The target is a RusA family crossover junction endodeoxyribonuclease from bacteria.

Target sequence: MLPFEFIVTGSPVSLQTNNRTLLQNWKAKVRQAALDRLPVGASPIITPVRVIIAHYYKRQPPDIDNIIKPIIDGLNLVVYADDKQVTDLIVKRRNLKSLVNVQTIPAIIAQAFANDEPFVYVKIDVASEPFEL

Starting antibody Fv, heavy-chain then light-chain, each numbered sequentially from its first residue: VH: EVQLQESGPSLVKPSQTLSLTCSVTGDSVTNQAWSWIRKFPGNKLEYMGYITASGSTYYHPSLKSRISITRDTSKNQYYLQLNSVTTEDTATYYCASALGTVWGAGTTVTVSS VL: DIVLTQSPATLSVTPGDSVSLSCRASQSVVIDVHWYQQKSHESPRLLIKYRKTRLSGIPSRFSGSGSGTDFTLSINSVETEDFGMYFCQQFDDDHSTFGGGTKLEIK

This is the structural model for those sequences.
């Protein structure tokens, strides 16, 4: 099942928001995007994982550390059995307005990039070897 | 294949503590999240709470002051403890995976003087 | 607490009929509704998770739909083994609640 990759359209919601409904809607959107890509009958992963989150934004993104937990929590019991299995985390943000003349676009990103609207790329992979920096 | 089996008393007196055991076979108790669910007379279900693979617990707010869910990895079991029971706690108690994909057969507990 | 209201309480049908069972939440649960079947003297069985994702081994005549507060379990061409109780469940990160159930019975 690994690596497991998916796209969530829209802008991530900050952990710091006062709007619980907005946060719940975002978590559910993350969850649905993962469910749409999971193999039929897939069980949650029970081993350590590395998660890569890349936010492709147009304007005023949330602080990069505040988008992490809503996404990680949204995948709990769906992709992995416990979010404490997330031992490696890489978070990136990229300004869509700065991405011009790009030679190679990963196939999974291509449609979302062509739509020119914000999105989040998520990848769950095997955790890195202990001493790999 | 994962299997769950409840065990414990069928009769508990009011004000006492109800203690139930769920024995897990076919998987480690640390590999999933596990729940306790009860069915009252009249076919009403209540999700009592669950314990995560890492051992964190989450409880129904109405039970939070008197419920405890714990586990023993060496015995591959997890437990329900419900303090200060009343006749309103009479129910069939099920252990189940937190996602509801696997259920025990249930054990009926009567709370009576 | 999120209250789930299932209707009707009892649905009497002839095998071969198609039916819809309703679950309404007191506040939005977005997609986080799950459907269970429970027959007499059996444990509940999960049919559908996250409003529409059917579990492995569940017949295709079962389907789920809805979002927000209104959810539906549909059974196309009811079979004799389908009679029993049906429960909806919401599951958020903190806790879960069940609906009161719909009894599907033979007419």
């Amino acid at each position: 099942m690994l690596p497991f990759e998916f796209i969530v359209t829209g802008s991530p919601v900050s952990l710091q928001t006062n709007n619980r409904t907005l946060l719940q809607n975002w978590k559910a959107k993350v969850r649905q995007a993962a469910l749409d890509r999971l193999p039929v009958g897939a069980s949650p992963i029970i081993t350590p994982v590395r998660v890569i989150i890349a936010h492709y934004y147009k304007r005023q993104p949330p602080d990069i550390d505040n988008i992490i937990k809503p996404i990680i929590d949204g995948l709990n019991l769906v992709v992995y059995a416990d979010d404490k299995q997330v031992t490696d985390l890489i978070v990136k943000r990229r300004n869509l307005k700065s991405l011009v003349n790009v030679q190679t676009i990963p196939a999974i990103i291509a449609q979302a990039f062509a739509n020119d609207e914000p999105f989040v790329y998520v990848k769950i992979d095997v955790a890195s070897e202990p001493f790999e920096l | 294949e994962v299997q769950l089996q409840e065990s414990g008393p069928s009769l508990v007196k009011p004000s006492q503590t109800l203690s139930l055991t769920c024995s897990v076979t076919g998987d480690s108790v640390t590999n999933q999240a596990w729940s306790w669910i009860r069915k009252f007379p009249g076919n009403k279900l209540e999700y009592m709470g669950y314990i995560t693979a890492s051992g964190s617990t989450y409880y129904h707010p109405s039970l939070k002051s008197r419920i405890s869910i714990t586990r023993d990895t060496s015995k591959n079991q997890y437990y329900l403890q419900l303090n200060s029971v009343t006749t309103e706690d009479t129910a069939t108690y099920y252990c189940a995976s937190a996602l509801g994909t696997v259920w025990g057969a249930g054990t009926t507990v009567t709370v009576s003087s | 607490d999120i209250v789930l209201t299932q209707s009707p309480a009892t649905l009497s049908v002839t095998p071969g009929d198609s039916v819809s069972l309703s679950c309404r939440a007191s506040q939005s649960v977005v997609i986080d509704v799950h459907w269970y079947q429970q027959k007499s003297h059996e444990s509940p069985r999960l049919l559908i998770k996250y409003r529409k994702t059917r579990l492995s081994g569940i017949p295709s005549r079962f389907s789920g739909s809805g979002s927000g507060t209104d959810f539906t379990l549909s059974i196309n061409s009811v079979e004799t083994e389908d009679f029993g109780m049906y429960f909806c469940q919401q599951f958020d990160d903190d806790h879960s609640t069940f609906g009161g159930g719909t009894k599907l019975e033979i007419k």

Structures and binding outcomes alike are computed, not measured: a model generates each interface, and the binding effect is predicted by scoring it.

## Candidate 1: heavy-chain T52I/L99M, light-chain S28T

This candidate carries three replacements. In the starting design, heavy-chain Thr52 hydrogen-bonds to target Asp82, heavy-chain Leu99 packs against target Leu77, and light-chain Ser28 only grazes target Gln24.

Swap in T52I/L99M/S28T and the binder ends up, by prediction, a much weaker binder. The starting design remains the best design so far. The model finds no placement it trusts, so there are no new contacts to read. One likely factor is that isoleucine's side chain cannot form a hydrogen bond, leaving Asp82 without its partner at position 52.

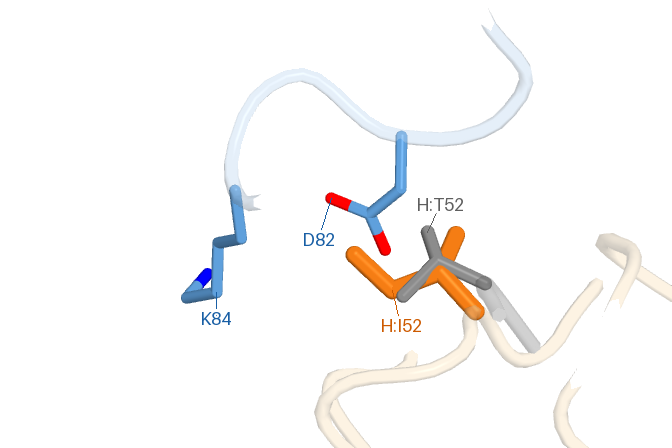
Heavy-chain T52I laid onto the earlier design's pose, with the old side chain in gray, the new one in orange, and target residues Asp82 and Lys84 in blue. Here and below, any dashes link polar atoms that lie close in one sampled model; the text goes by what most predictions agree on, which may be fewer bonds.

## Candidate 2: light-chain V30N/I31S

Two neighbors in the first light-chain loop change together. Val30 packs against target Asn25 and Ala28, while Ile31 lies against target Gln32.

Computed for V30N/I31S: far weaker binding to the target. The best design so far is unchanged. Again no reliable pose emerges, so the fate of each contact is unknown. Both replacements put a polar side chain where a nonpolar one was, which may suit this surface poorly, but the pair cannot be separated.

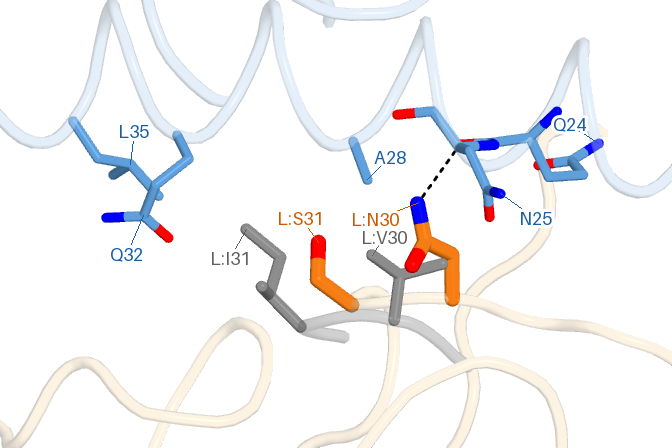
Light-chain V30N and I31S beside target residues Gln24, Asn25, Ala28, Gln32 and Leu35.

## Candidate 3: heavy-chain L99W, light-chain Y50E

Heavy-chain Leu99 packs against target Leu77. Light-chain Tyr50 covers a mixed patch of the target: Arg31, Leu35 and Val78.

The binder is changed by L99W/Y50E, and what follows for binding is a large predicted impairment. Neither replacement is kept. The modelled complex is too uncertain to show what the new side chains touch. Glutamate could in principle attract Arg31, but it lacks tyrosine's aromatic ring and brings a charge to Leu35 and Val78, a plausible cost.

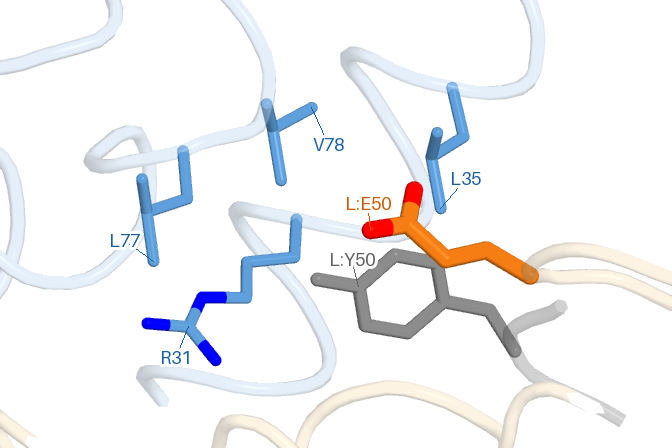
Light-chain Y50E beside target residues Arg31, Leu35, Leu77 and Val78.

## Candidate 4: light-chain V30A

Here a single replacement is made. Val30 packs against target Asn25 and Ala28, and alanine is a smaller nonpolar side chain.

Should V30A be made, recognition of the target is predicted to improve greatly. This candidate becomes the best design so far. Ala30 now packs on target Gln24. Nearby, light-chain Ser28 gains hydrogen bonds to Gln24 from both its backbone and its side chain, and light-chain Arg51 gains one to target Gln32. The salt bridge from light-chain Asp93 to target Lys27 disappears. The smaller side chain probably lets the loop settle closer to Gln24.

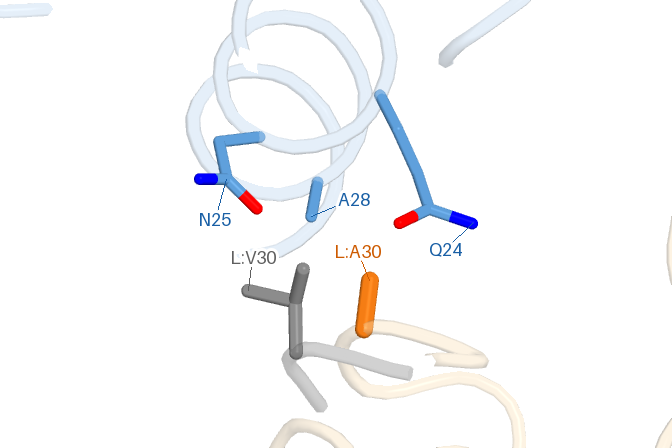
Light-chain V30A beside target residues Gln24, Asn25 and Ala28.

## Candidate 5: heavy-chain N31S/T52I, light-chain K52S

Heavy-chain Asn31 packs against target Ile46, and heavy-chain Thr52 hydrogen-bonds to target Asp82. Light-chain Lys52 has only slight contact with target Gln32.

Binding strength for the N31S/T52I/K52S variant seems, by prediction, far lower than for the best design so far, which stays in place. No dependable arrangement of the interface is returned. The loss of Thr52's hydrogen-bonding side chain is a reasonable suspect, though the other two replacements may contribute.

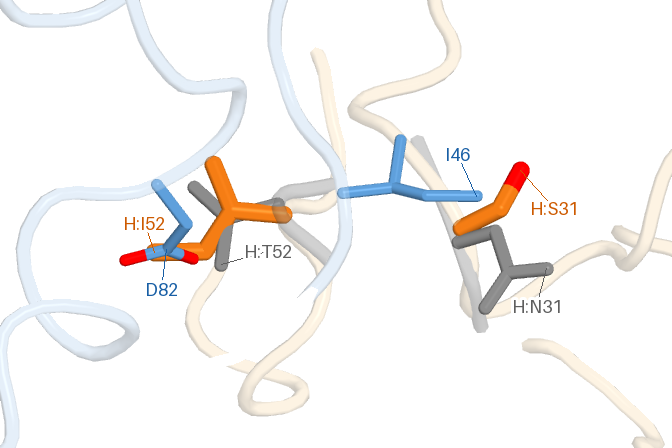
Heavy-chain N31S and T52I laid onto the earlier design's pose, with target residues Ile46 and Asp82.

## Candidate 6: light-chain A30M/Y50S

Ala30 packs against target Gln24. Tyr50 still covers target Arg31, Leu35 and Val78.

Swap in A30M/Y50S and the binder ends up a much weaker binder, according to the prediction. The best design so far is retained. The model cannot place this variant with confidence. Serine is far smaller than tyrosine and has no ring, so it probably leaves much of the Tyr50 patch uncovered; what methionine does at position 30 cannot be told apart from this.

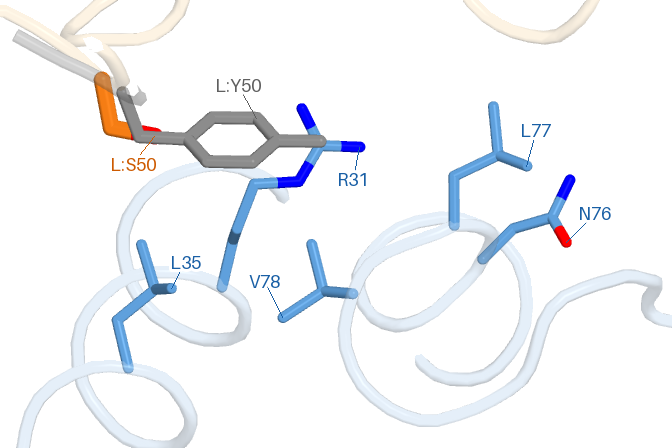
Light-chain Y50S beside target residues Arg31, Leu35, Asn76, Leu77 and Val78.

## Candidate 7: light-chain A30Y

Only position 30 changes. Ala30 packs against target Gln24, next to the Ser28 hydrogen bonds to that same residue.

Computed for A30Y: weaker binding to the target. Ala30 is kept. Tyr30 packs on target Ala28 and Lys29 instead, and light-chain Asp93 regains its salt bridge with target Lys27. Both Ser28 hydrogen bonds to Gln24 are lost. The bulk of tyrosine probably disturbs the close fit around Gln24, and the regained salt bridge does not make up for it.

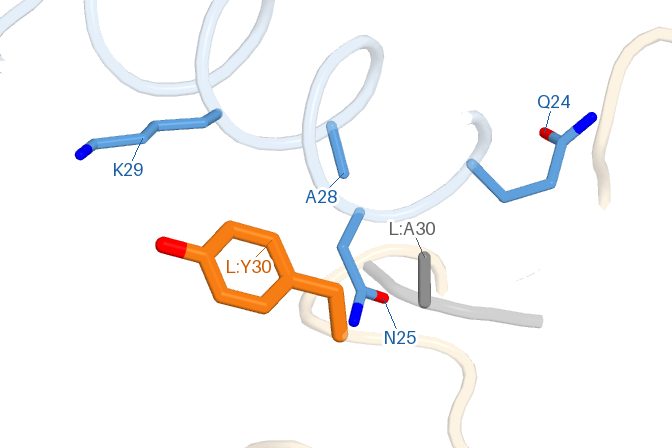
Light-chain A30Y beside target residues Gln24, Asn25, Ala28 and Lys29.

## Candidate 8: light-chain D32E/T53I/F91L

Asp32 forms a salt bridge with target Arg31, Thr53 just reaches target Leu35, and Phe91 packs against target Leu77.

The binder is changed by D32E/T53I/F91L, and the predicted consequence for binding is severe impairment. The best design so far does not change. With no trustworthy pose, the contacts cannot assign blame. Glutamate keeps the negative charge of Asp32, whereas leucine gives up the aromatic ring of Phe91, so the latter may matter more.

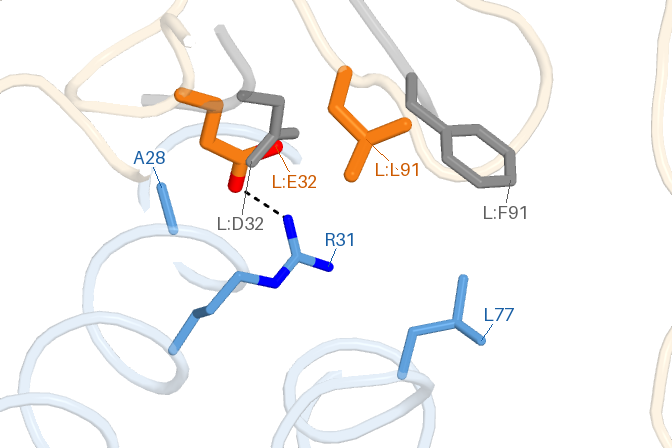
Light-chain D32E and F91L beside target residues Ala28, Arg31 and Leu77.

## Candidate 9: light-chain S28R/Y50V

Ser28 hydrogen-bonds to target Gln24 through both backbone and side chain. Tyr50 packs against target Arg31, Leu35 and Val78.

Should S28R/Y50V be made, recognition of the target is expected to deteriorate sharply. Neither replacement is carried forward. The model offers no firm picture of the new interface. Valine is nonpolar, but it is smaller than tyrosine and not aromatic, so it probably covers the patch less well. Arginine at position 28 may add to the harm.

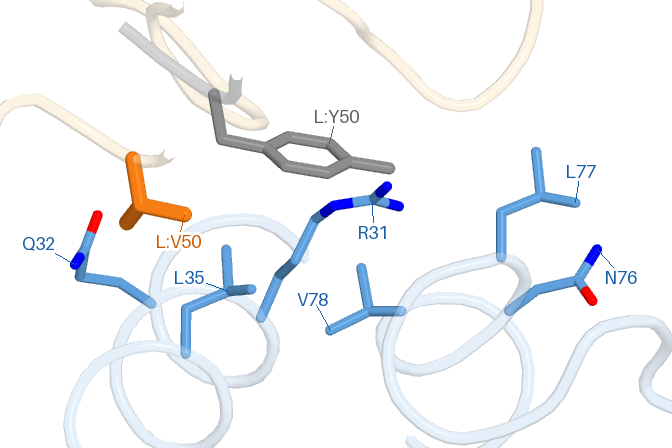
Light-chain Y50V beside target residues Arg31, Gln32, Leu35, Asn76, Leu77 and Val78.

## Candidate 10: light-chain D93E

Asp93 has no steady contact with the target in the best design so far. Glutamate keeps its negative charge and is slightly longer.

Binding strength for the D93E variant seems higher than for the previous best, by prediction, and this candidate takes over as the best design so far. The only contact listed for Glu93 is unfavorable on its face: it sits near target Asp73, which is also negative. The contacts therefore do not explain the gain.

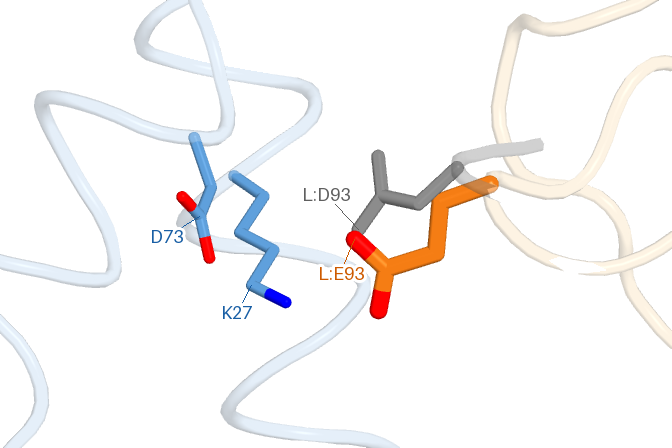
Light-chain D93E beside target residues Lys27 and Asp73.

## Candidate 11: heavy-chain A33P, light-chain D32N/R51H

Heavy-chain Ala33 lightly touches target Leu77. Light-chain Asp32 forms a salt bridge with target Arg31, and light-chain Arg51 hydrogen-bonds to target Gln32.

Swap in A33P/D32N/R51H and the binder ends up a stronger binder, the model predicts. All three replacements are carried forward. Pro33 packs on Leu77, Asn32 trades the salt bridge for a hydrogen bond to Arg31, and His51 keeps the bond to Gln32. Light-chain Asp92 also gains salt bridges with target Lys27 and Arg31. These new charge pairs may help, but no single replacement can claim the gain.

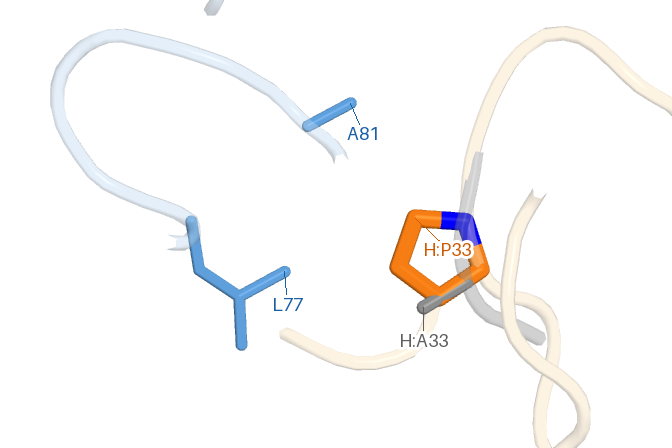
Heavy-chain A33P beside target residues Leu77 and Ala81.

## Candidate 12: heavy-chain N31V/S54E, light-chain D92W

Heavy-chain Asn31 packs against target Ile46, and heavy-chain Ser54 hydrogen-bonds to target Asp82 through both backbone and side chain. Light-chain Asp92 holds its salt bridges with target Lys27 and Arg31.

Computed for N31V/S54E/D92W: much weaker binding to the target. The best design so far stands. No pose is reliable enough to interpret. Tryptophan carries no charge, so it cannot replace Asp92's salt bridges, which is one probable cause among three replacements.

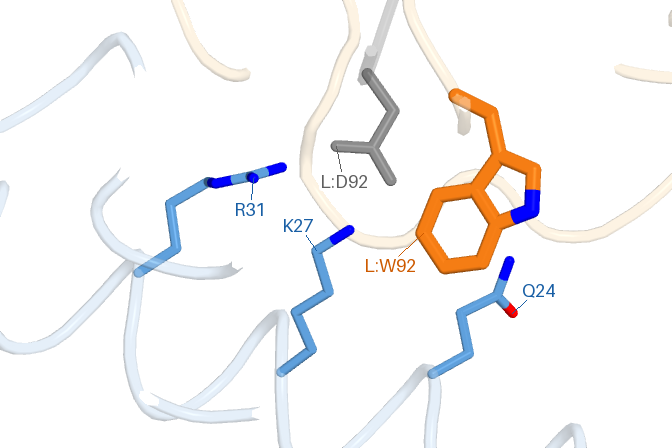
Light-chain D92W laid onto the earlier design's pose, with target residues Gln24, Lys27 and Arg31.

## Candidate 13: heavy-chain A53L, light-chain H51R

Heavy-chain Ala53 makes only marginal contact with target Asp82. Light-chain His51 hydrogen-bonds to target Gln32, and its replacement restores the starting arginine.

The binder is changed by A53L/H51R, and what follows for binding is a predicted enhancement. Both replacements join the best design so far. Leu53 packs on target Ile46, Ala81, Asp82 and Gln85, while Arg51 keeps the bond to Gln32. Heavy-chain Pro33 loses its packing on target Leu77. Leucine's larger nonpolar side chain probably accounts for the wider contact at position 53, though the two effects on binding are not separated.

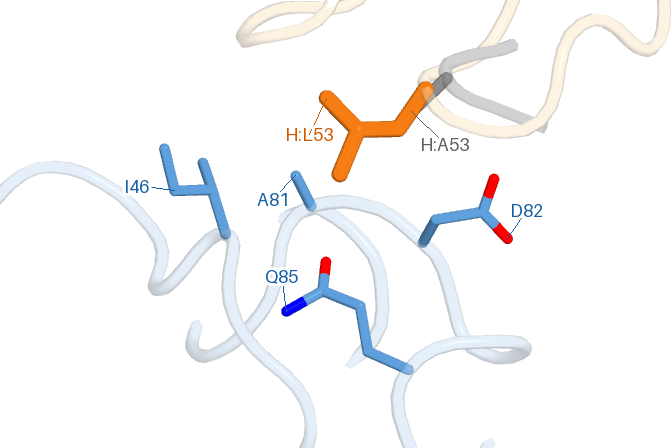
Heavy-chain A53L beside target residues Ile46, Ala81, Asp82 and Gln85.

## Candidate 14: heavy-chain Y50K/S56I, light-chain F91N

Heavy-chain Tyr50 scarcely meets target Leu77, heavy-chain Ser56 hydrogen-bonds to target Lys84, and light-chain Phe91 packs against Leu77.

Should Y50K/S56I/F91N be made, recognition of the target is predicted to deteriorate badly. None of the three is kept. Lys50 touches Leu77 no more than tyrosine did, Ile56 merely brushes Lys84, and Asn91 has no steady contact. Light-chain Asp92 also loses both salt bridges, and Glu93 is no longer near Asp73. Isoleucine cannot hydrogen-bond through its side chain, and asparagine lacks phenylalanine's ring; either could contribute.

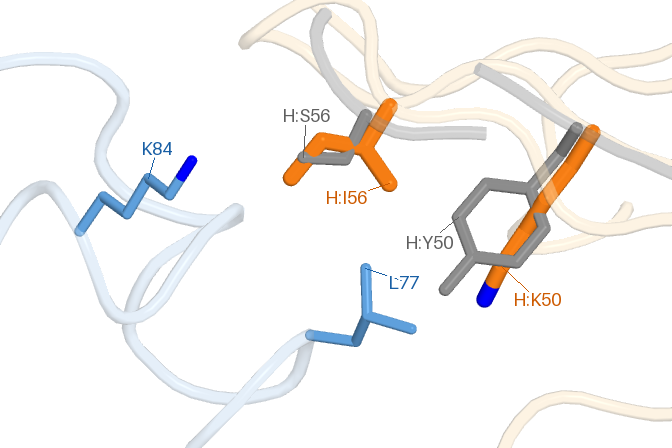
Heavy-chain S56I and Y50K beside target residues Leu77 and Lys84.

## The overall best design

Candidate 13 is the overall best, predicted to bind far better than the starting design. It differs by heavy-chain A33P/A53L and light-chain V30A/D32N/D93E.

Final antibody Fv, heavy-chain then light-chain: VH: EVQLQESGPSLVKPSQTLSLTCSVTGDSVTNQPWSWIRKFPGNKLEYMGYITLSGSTYYHPSLKSRISITRDTSKNQYYLQLNSVTTEDTATYYCASALGTVWGAGTTVTVSS VL: DIVLTQSPATLSVTPGDSVSLSCRASQSVAINVHWYQQKSHESPRLLIKYRKTRLSGIPSRFSGSGSGTDFTLSINSVETEDFGMYFCQQFDEDHSTFGGGTKLEIK

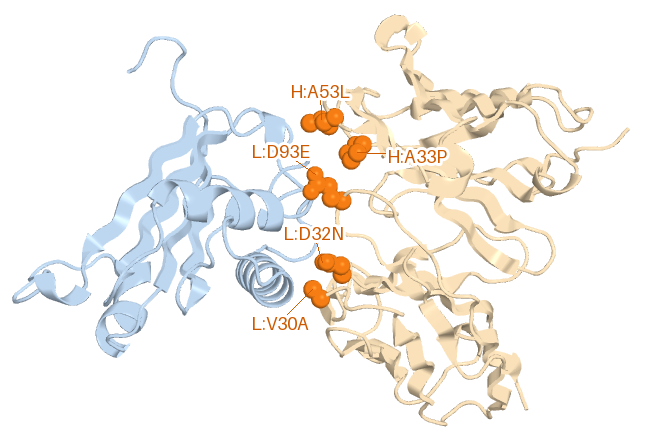
The whole final complex, with the target in pale blue, the binder in pale orange, and the side chains that differ from the start as orange spheres.

## What this target wants from a binder

The predictions favor a small nonpolar residue at light-chain position 30. This is the clearest lesson, because V30A and A30Y were each tested alone: alanine beats both valine and tyrosine, and it accompanies Ser28's hydrogen bonds to target Gln24. D93E was also tested alone and is favored, but for no visible reason.

The other lessons are less certain, since their replacements came in groups. Light-chain Tyr50 looks worth keeping over target Arg31, Leu35 and Val78: glutamate, serine and valine all appear in much weaker candidates. Phe91 likewise seems better left aromatic against target Leu77. An acidic residue at position 92 can pair with target Lys27 and Arg31. Position 32 tolerates asparagine in an improved group, and position 51 can reach target Gln32 as either arginine or histidine.

On the heavy chain, the predictions favor small hydrogen-bonding residues at positions 52, 54 and 56, facing target Asp82 and Lys84, and a larger nonpolar residue at 53. Leu99 is best left on Leu77, as neither methionine nor tryptophan appears in a successful group.

What to avoid, on this evidence, is bulk at light-chain position 30, loss of the ring at light-chain 50 or 91, and side chains that cannot hydrogen-bond at heavy-chain 52 or 56.